# Side-chain swaps in a minibinder against Natterin-4

The target was Natterin-4 from *Zophobas morio*.

Target sequence: MAHHSSFDWVNSCVTDGKVPPMAIQMGVDAQGHANFIGRAHFNGELAPVHVVPAKRAAYVANYGKEHRVDSYQVLCATNLHWVPSHGGHVPPGAVQAGHNKDGAPLYVGRAFHAGSWIIGKIHPKFGVCLIPAHGKEVTVSNYEALVSNS

Starting binder sequence: GMTPDQFIDAYYDMLPVMARLYGAAARITAEVARRGGSTAELATALTRLAYRSARREIREELRRRGLSERDIQDFLDHLFD

Here is the predicted structure of the unmutated complex.
Amino acid sequence: MAHHSSFDWVNSCVTDGKVPPMAIQMGVDAQGHANFIGRAHFNGELAPVHVVPAKRAAYVANYGKEHRVDSYQVLCATNLHWVPSHGGHVPPGAVQAGHNKDGAPLYVGRAFHAGSWIIGKIHPKFGVCLIPAHGKEVTVSNYEALVSNS
Amino acid sequence: GMTPDQFIDAYYDMLPVMARLYGAAARITAEVARRGGSTAELATALTRLAYRSARREIREELRRRGLSERDIQDFLDHLFD
């Protein structure tokens, strides 16, 4: 968004193991690695990406599988918060990362899975949230949506 | 046969079945734990049941949509692989 926006999507990549200075840290994984919120084009989607700079890795869920991506945009912001949600619903002000192949919106979500918070895509069209985990696209019905408040 | 795009749409159409059945298993496990019960074997059994139930329900729906048994098997292998 423009300069008075609470967030911006900043180009990044895995090669230097770093994120932009204003990147929102989403959490820490079970191994103590900081993780961040991204988005990337993948297979016709613009979708949320789970970014782990210490591993020089970023992951997207698509069509049943977890995929690595090397280039992505990182979310940089100062006024966002997480709101519990379910069933593919998003609250007012939910942050849209992009869209699926057919143009249906995809929103930024997170779910706790196997000891870690993982960034995934909330897919209202299909009533689910989908996270990349352990080689798979994992379906979750309970998640938190990233929301902008003004 | 389905086109690749139709296959992808069917894949995502079936994900709520997954969420419902695995969510039910998780809720039952949590309730037993809240009541002080042992949950290790229960969680395993309920997850296995959710898997079998989801495969059955999705197979029946794909048959209703007219998919061949080969396409159904390929679809289920992708979804649950």

Every structure and outcome below was predicted by a model, and none was tested in the laboratory.

## Trial 1: Pro16 to Leu

Swapping Pro16 to Leu, in the binder's first helix, brought a loss of predicted affinity. Neither version could be placed reliably on the target, so no contact explained the loss. The starting design remained the parent, the best design so far and the basis for the next swap.

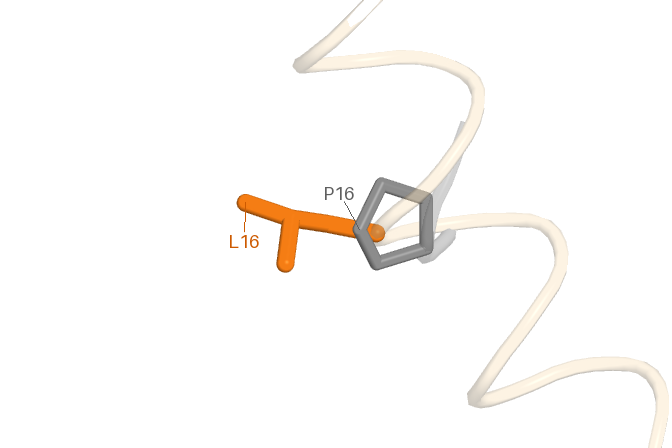
Pro16 to Leu, with the old binder laid onto the new pose, the old side chain gray and the new one orange; target residues, otherwise blue, are too distant to appear. These views use one predicted model apiece and draw its polar contacts as dashes; the description keeps to bonds found in a majority of the models.

## Trial 2: Ala19 to Ser

Ala19 to Ser, also in the first helix, was predicted to make the binder neither tighter nor looser. Its placement stayed uncertain, leaving no way to tell what the added hydroxyl did, and the swap was dropped.

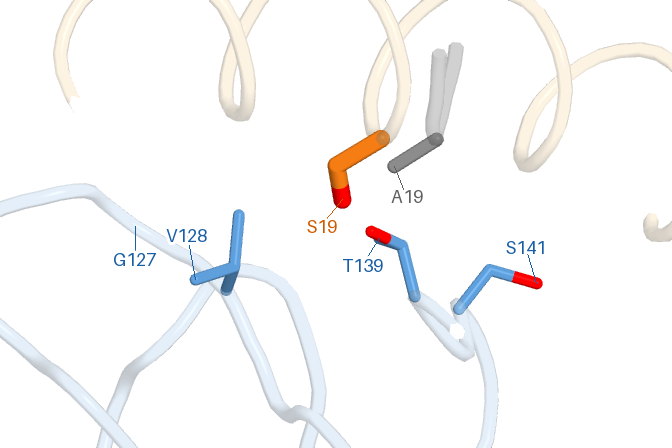
Ala19 to Ser, with target residues Gly127, Val128, Thr139 and Ser141.

## Trial 3: Leu79 to Met

The Leu79 to Met variant was compared with the parent, and its predicted binding was judged far better. The model could now place the binder with confidence, yet Met79, in the third helix, made no consistent contact with the target. Methionine is more flexible than leucine and may have eased the fit, but its contacts did not explain the gain. This variant became the parent.

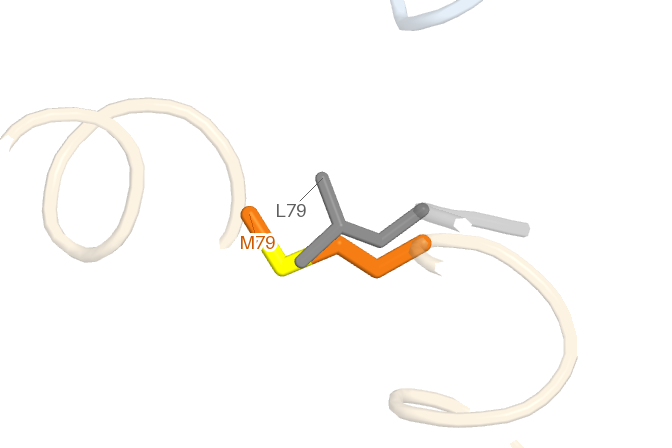
Leu79 to Met, with no target residue near enough to show.

## Trial 4: Pro16 to Met

For Pro16 to Met, the model expected binding to fall sharply. Proline had only grazed the target's Phe126 and Val128, but with methionine the placement became uncertain again. Proline usually disrupts helices, yet both leucine and methionine fared worse here, suggesting that its compactness or its effect on the backbone suited this spot. Pro16 stayed.

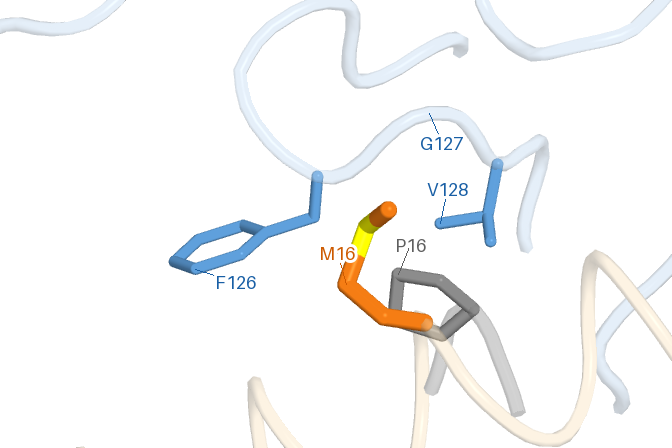
Pro16 to Met, laid onto the parent's pose, with target residues Phe126, Gly127 and Val128.

## Trial 5: Leu15 to Tyr

Leu15 to Tyr caused a large loss of predicted affinity and was discarded. This first-helix leucine had lightly touched the target's Val128, Leu130 and Thr139, whereas the variant had no dependable pose. A bulky ring with a polar tip may have fitted poorly against that mostly nonpolar stretch of strands.

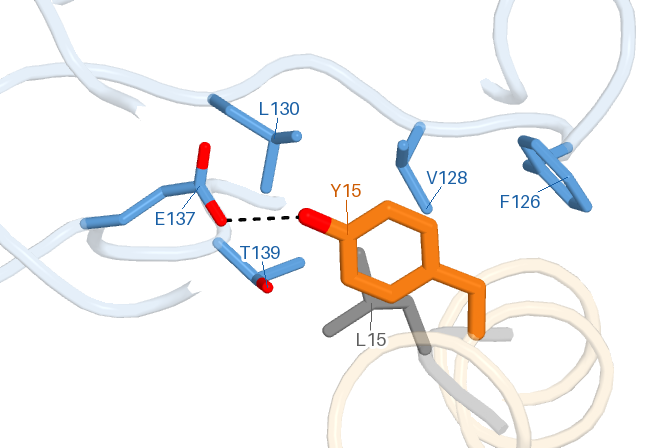
Leu15 to Tyr, with target residues including Val128, Leu130 and Thr139.

## Trial 6: Asp13 to Phe

Asp13 to Phe made the binder tighter than the parent in the prediction. The aspartate, in the first helix, had brushed the target's Phe126, while the phenylalanine found no lasting partner.

Elsewhere, binder Phe7 now packed against target Tyr63, and binder Tyr11 packed against and hydrogen-bonded to target Glu137. Binder Ile8 left target Lys101, and binder Asp9 lost its salt bridge to that lysine but also escaped the like charge of target Asp102. The benefit therefore seemed indirect. Phe13 joined Met79 in the parent.

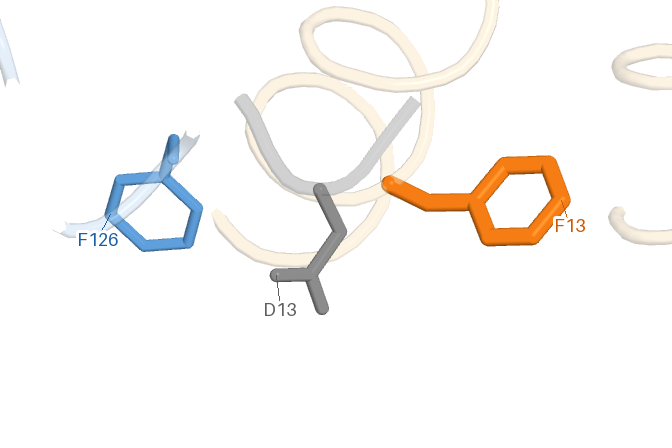
Asp13 to Phe, with target residue Phe126.

## Trial 7: Tyr12 to Val

Set against the parent, the Tyr12 to Val variant was judged far worse in modelled binding. The tyrosine had reached from the first helix to lie against the target's Tyr63 and Phe126, and without it the binder had no convincing placement. Valine was probably too short to span those rings, and it is also a poor helix former. Tyr12 was kept.

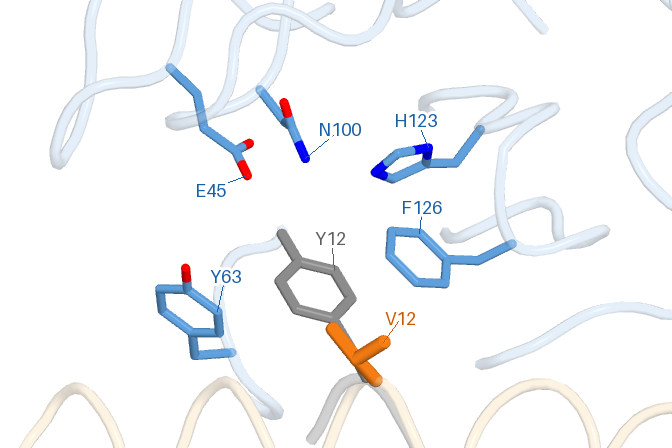
Tyr12 to Val, laid onto the parent's pose, with target residues including Tyr63, Asn100 and Phe126.

## Trial 8: Phe7 to Ile

For Phe7 to Ile, the model expected a steep fall in binding. Phe7, early in the first helix, had rested on the target's Tyr63. Isoleucine held no stable contact, and binder Tyr12 lost its packing on Tyr63 too, suggesting that the binder's rings supported each other around that residue. The parent was unchanged.

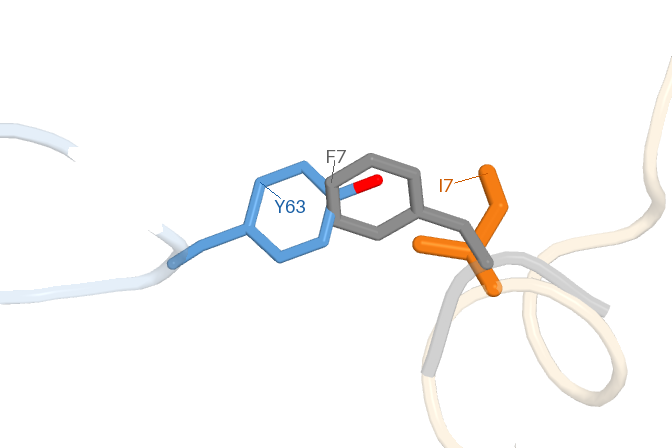
Phe7 to Ile, with target residue Tyr63.

## Trial 9: Leu15 to Thr

Leu15 to Thr gave a large drop in predicted affinity and was set aside. In the current parent, Leu15 nestled against the target's Phe126, Val128 and Leu130. Threonine lost these contacts, probably because it was too short and polar for the patch. The binder also shifted, so that its Tyr12 no longer packed on target Tyr63 and its His78 no longer hydrogen-bonded to the Tyr63 backbone.

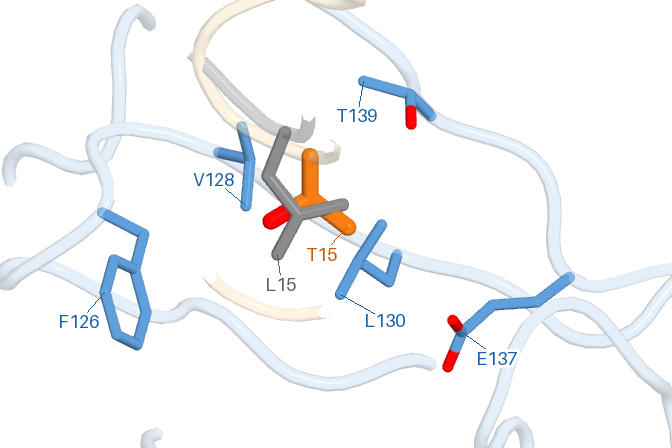
Leu15 to Thr, with target residues including Phe126, Val128 and Leu130.

## Trial 10: Leu15 to Gly

Leu15 to Gly was predicted to make the binder much looser than the parent. Nothing remained of the side chain that had covered the target's Phe126, Val128 and Leu130, and no reliable pose emerged. Lost hydrophobic packing was a likely cause, perhaps compounded by glycine's tendency to destabilize helices. Leu15 stayed.

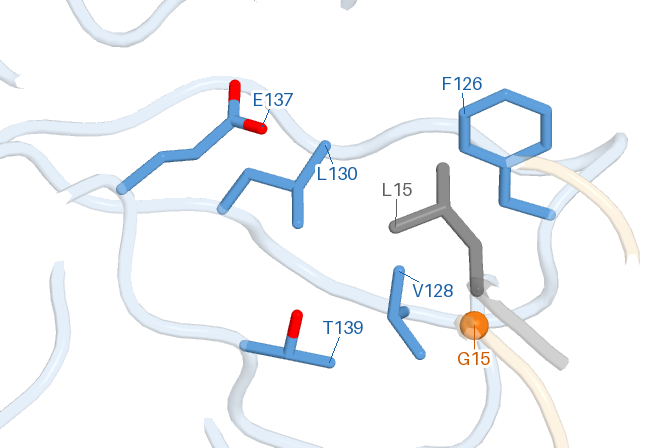
Leu15 to Gly, with target residues including Phe126, Val128 and Leu130.

## Trial 11: Tyr22 to Leu

When the Tyr22 to Leu variant was weighed against the parent, its computed binding was judged better. Farther along the first helix, tyrosine had only skimmed the target's Ser141, whereas leucine packed against target Thr139. The smaller aliphatic side chain may have fitted more snugly against threonine's methyl group. The gain came even though binder Ile8 and Met79 stopped packing on target Tyr63. Leu22 was carried forward with Phe13 and Met79.

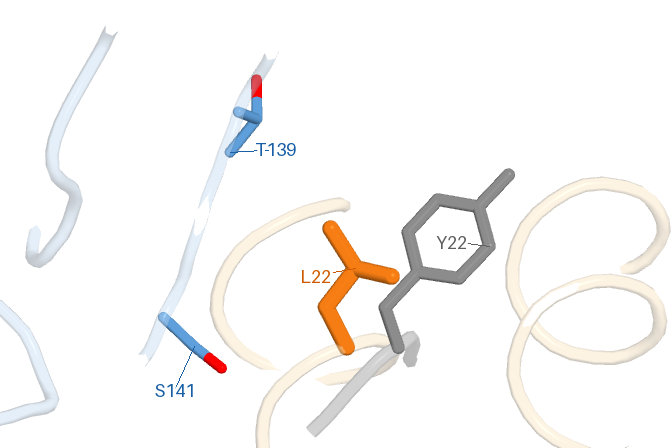
Tyr22 to Leu, with target residues Thr139 and Ser141.

## Trial 12: Asp77 to Glu

For Asp77 to Glu, the model expected binding to hold. Either residue at this third-helix position made only glancing contact with the target's Lys136, so extending the same negative charge a little farther apparently added nothing. The parent kept Asp77.

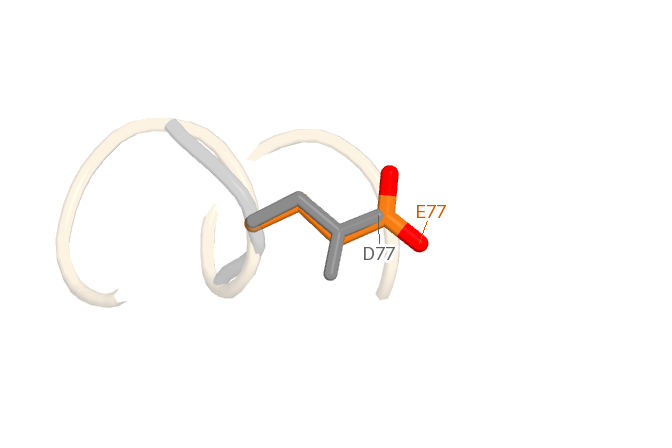
Asp77 to Glu, with no target residue near enough to show.

## Trial 13: Tyr12 to Trp

Tyr12 to Trp led to a large loss of predicted affinity and was not kept. In this parent, Tyr12 hydrogen-bonded to the target's Tyr63 and Asn100 while packing against Tyr63 and Phe126. With tryptophan, the binder's position became uncertain. Being aromatic was apparently not enough, perhaps because tryptophan is bulkier and lacks the hydroxyl.

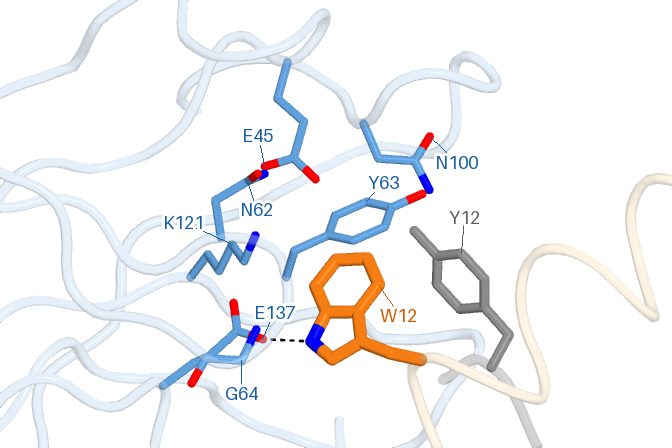
Tyr12 to Trp, with target residues including Tyr63, Gly64 and Asn100.

## Trial 14: Tyr11 to Arg

Tyr11 to Arg made for a much looser binder, according to the model. This first-helix tyrosine had packed against the target's Tyr63 and Glu137 and hydrogen-bonded to the glutamate. Arginine could in principle form a salt bridge there, but the variant yielded no trustworthy pose. The ring's shape may have mattered more than an opposite charge, and Tyr11 was retained.

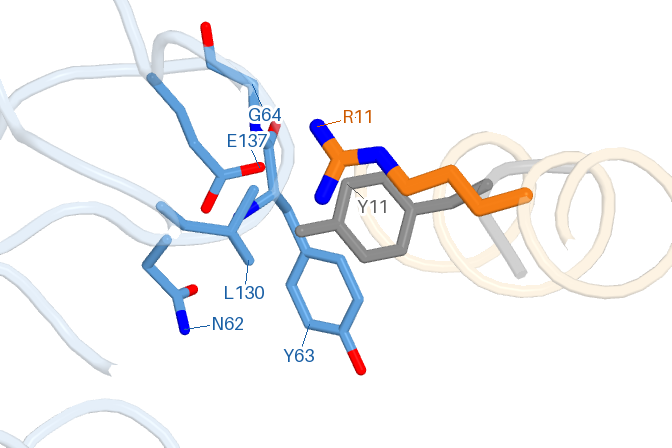
Tyr11 to Arg, laid onto the parent's pose, with target residues including Tyr63, Leu130 and Glu137.

## Trial 15: Leu22 to Asn

The Leu22 to Asn variant was judged worse than the parent in predicted binding. Asparagine traded leucine's packing on target Thr139 for a hydrogen bond to that residue's backbone, and binder Pro16 came away from target Phe126. A polar group must give up water to form such a bond, so the new bond may not have repaid the lost packing. Leu22 stayed.

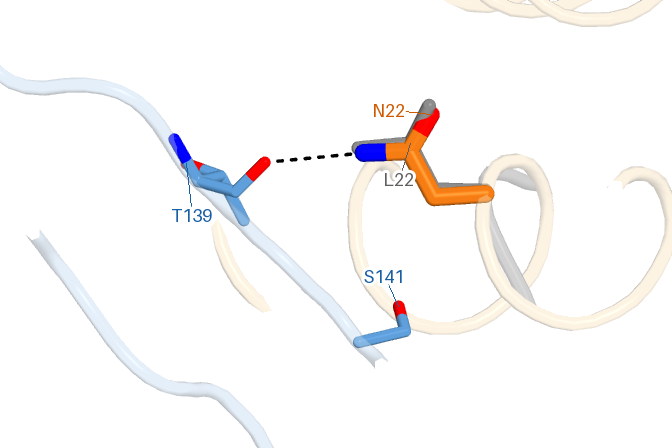
Leu22 to Asn, with target residues Thr139 and Ser141.

## Trial 16: Ile8 to Val

For Ile8 to Val, the model expected binding to stay level. Both first-helix side chains merely brushed the target's Tyr63, which may explain why removing a carbon mattered little. Binder Leu15 gained packing on target Val128 without clear benefit, and the parent was unchanged.

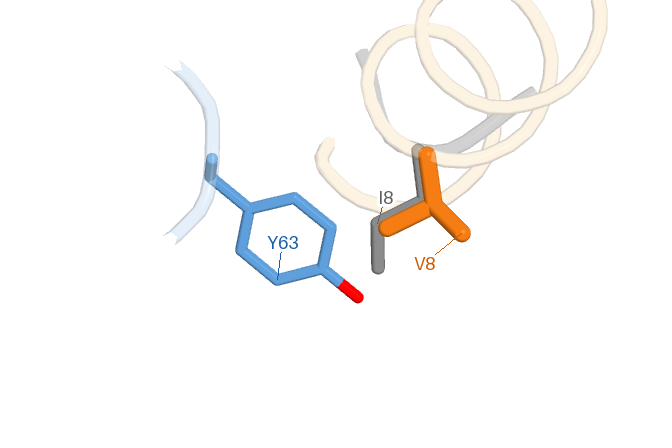
Ile8 to Val, with target residue Tyr63.

## Trial 17: Tyr12 to Met

Tyr12 to Met produced a steep loss of predicted affinity and was dropped. The model could no longer settle on a pose. Methionine offered neither the ring that had lain against the target's Tyr63 and Phe126 nor a hydroxyl for bonding to Tyr63 and Asn100. Together with valine and tryptophan, it suggested that this site needed tyrosine's particular combination of shape and polarity.

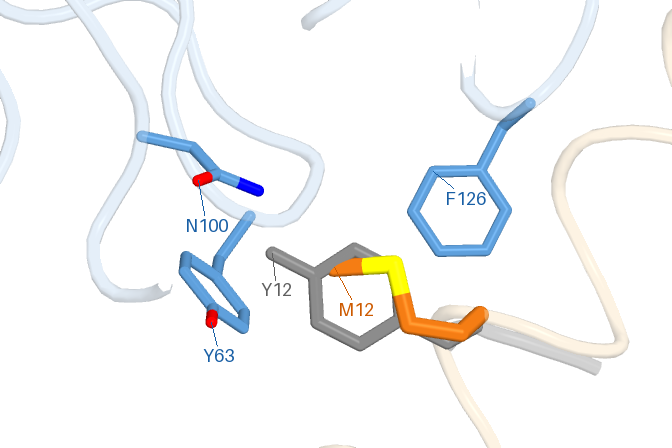
Tyr12 to Met, with target residues Tyr63, Asn100 and Phe126.

## Trial 18: Tyr51 to Thr

Tyr51 to Thr was predicted to leave the binder far looser than the parent. Tyr51, in the second helix, had only just reached the target's Val138 and Thr139, and threonine kept no regular contact.

The binder shifted. Its Ile8 packed on target Tyr63, and its Asp9 met target Phe126 and formed a salt bridge with target Lys125. Meanwhile, binder Phe7 lost Tyr63, and binder Tyr11 lost its packing and hydrogen bond with target Glu137. Tyr51 may therefore have helped orient the first helix, and it was retained.

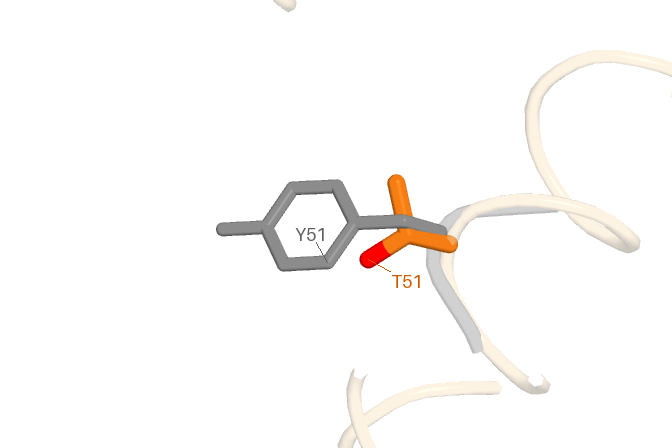
Tyr51 to Thr, with the old binder laid onto the new pose and no target residue near enough to show.

## Trial 19: Leu15 to Ser

Compared with the parent, the Leu15 to Ser variant was judged far worse in computed binding and was discarded. Leucine had sat against the target's Phe126 and Leu130. The variant adopted a different pose, with serine touching target Trp117 and hydrogen-bonding to target Glu144. As with tyrosine, threonine and glycine, the original site seemed to depend on a medium-sized hydrophobic side chain here.

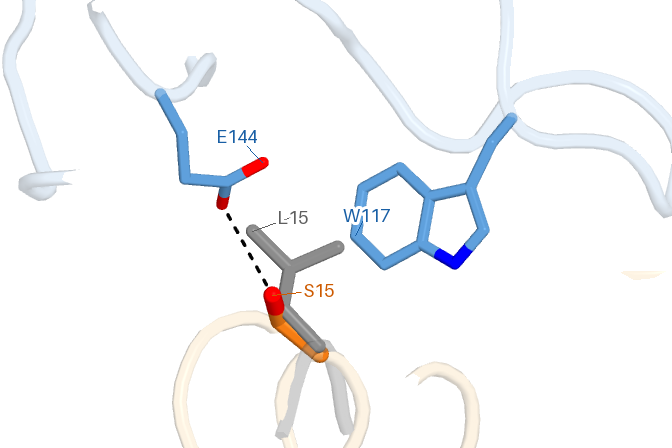
Leu15 to Ser, with the old binder laid onto the new pose and target residues Trp117 and Glu144.

## The design with Asp13 to Phe, Tyr22 to Leu and Leu79 to Met

The best design overall came from trial 11 and carried these three swaps. Its predicted binding was far better than that of the starting design, and its interface was modelled with confidence.

Final binder sequence: GMTPDQFIDAYYFMLPVMARLLGAAARITAEVARRGGSTAELATALTRLAYRSARREIREELRRRGLSERDIQDFLDHMFD

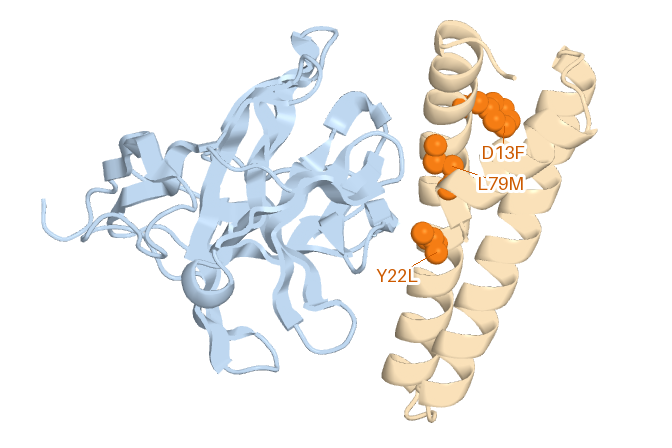
The whole final complex, with the target pale blue, the binder pale orange and the swapped side chains Phe13, Leu22 and Met79 as orange spheres.

## What the predictions favored for Natterin-4

The predictions favored a first helix that gathered aromatic rings around the target's Tyr63: phenylalanine at binder position 7 and tyrosines at 11 and 12, which also hydrogen-bonded to target Glu137 and Asn100, respectively. Farther along, they favored moderately sized nonpolar side chains, with binder Leu15 on target Phe126 and Leu130, binder Pro16 on Phe126, and binder Met18 and Leu22 on target Thr139.

The binder's C-terminal end completed the modelled interface. Its His78 hydrogen-bonded to the backbone of target Tyr63, packed on target Lys65, and used its own backbone to bond with Lys65 and Lys136. Binder Met79 lay against target Gly64, and the backbone of binder Asp81 bonded to Lys136. Met18, His78 and Asp81 were never varied, so the best side chains there remained unknown. The predictions also favored binder Phe13, Tyr51 and Met79 more than their direct contacts would suggest.

The swaps to avoid, by these predictions, were those that removed or enlarged the rings around Tyr63, put a small, polar or bulky residue at binder position 15, replaced Pro16 with a longer side chain, shrank Tyr51, or traded nonpolar packing at position 22 for a hydrogen bond.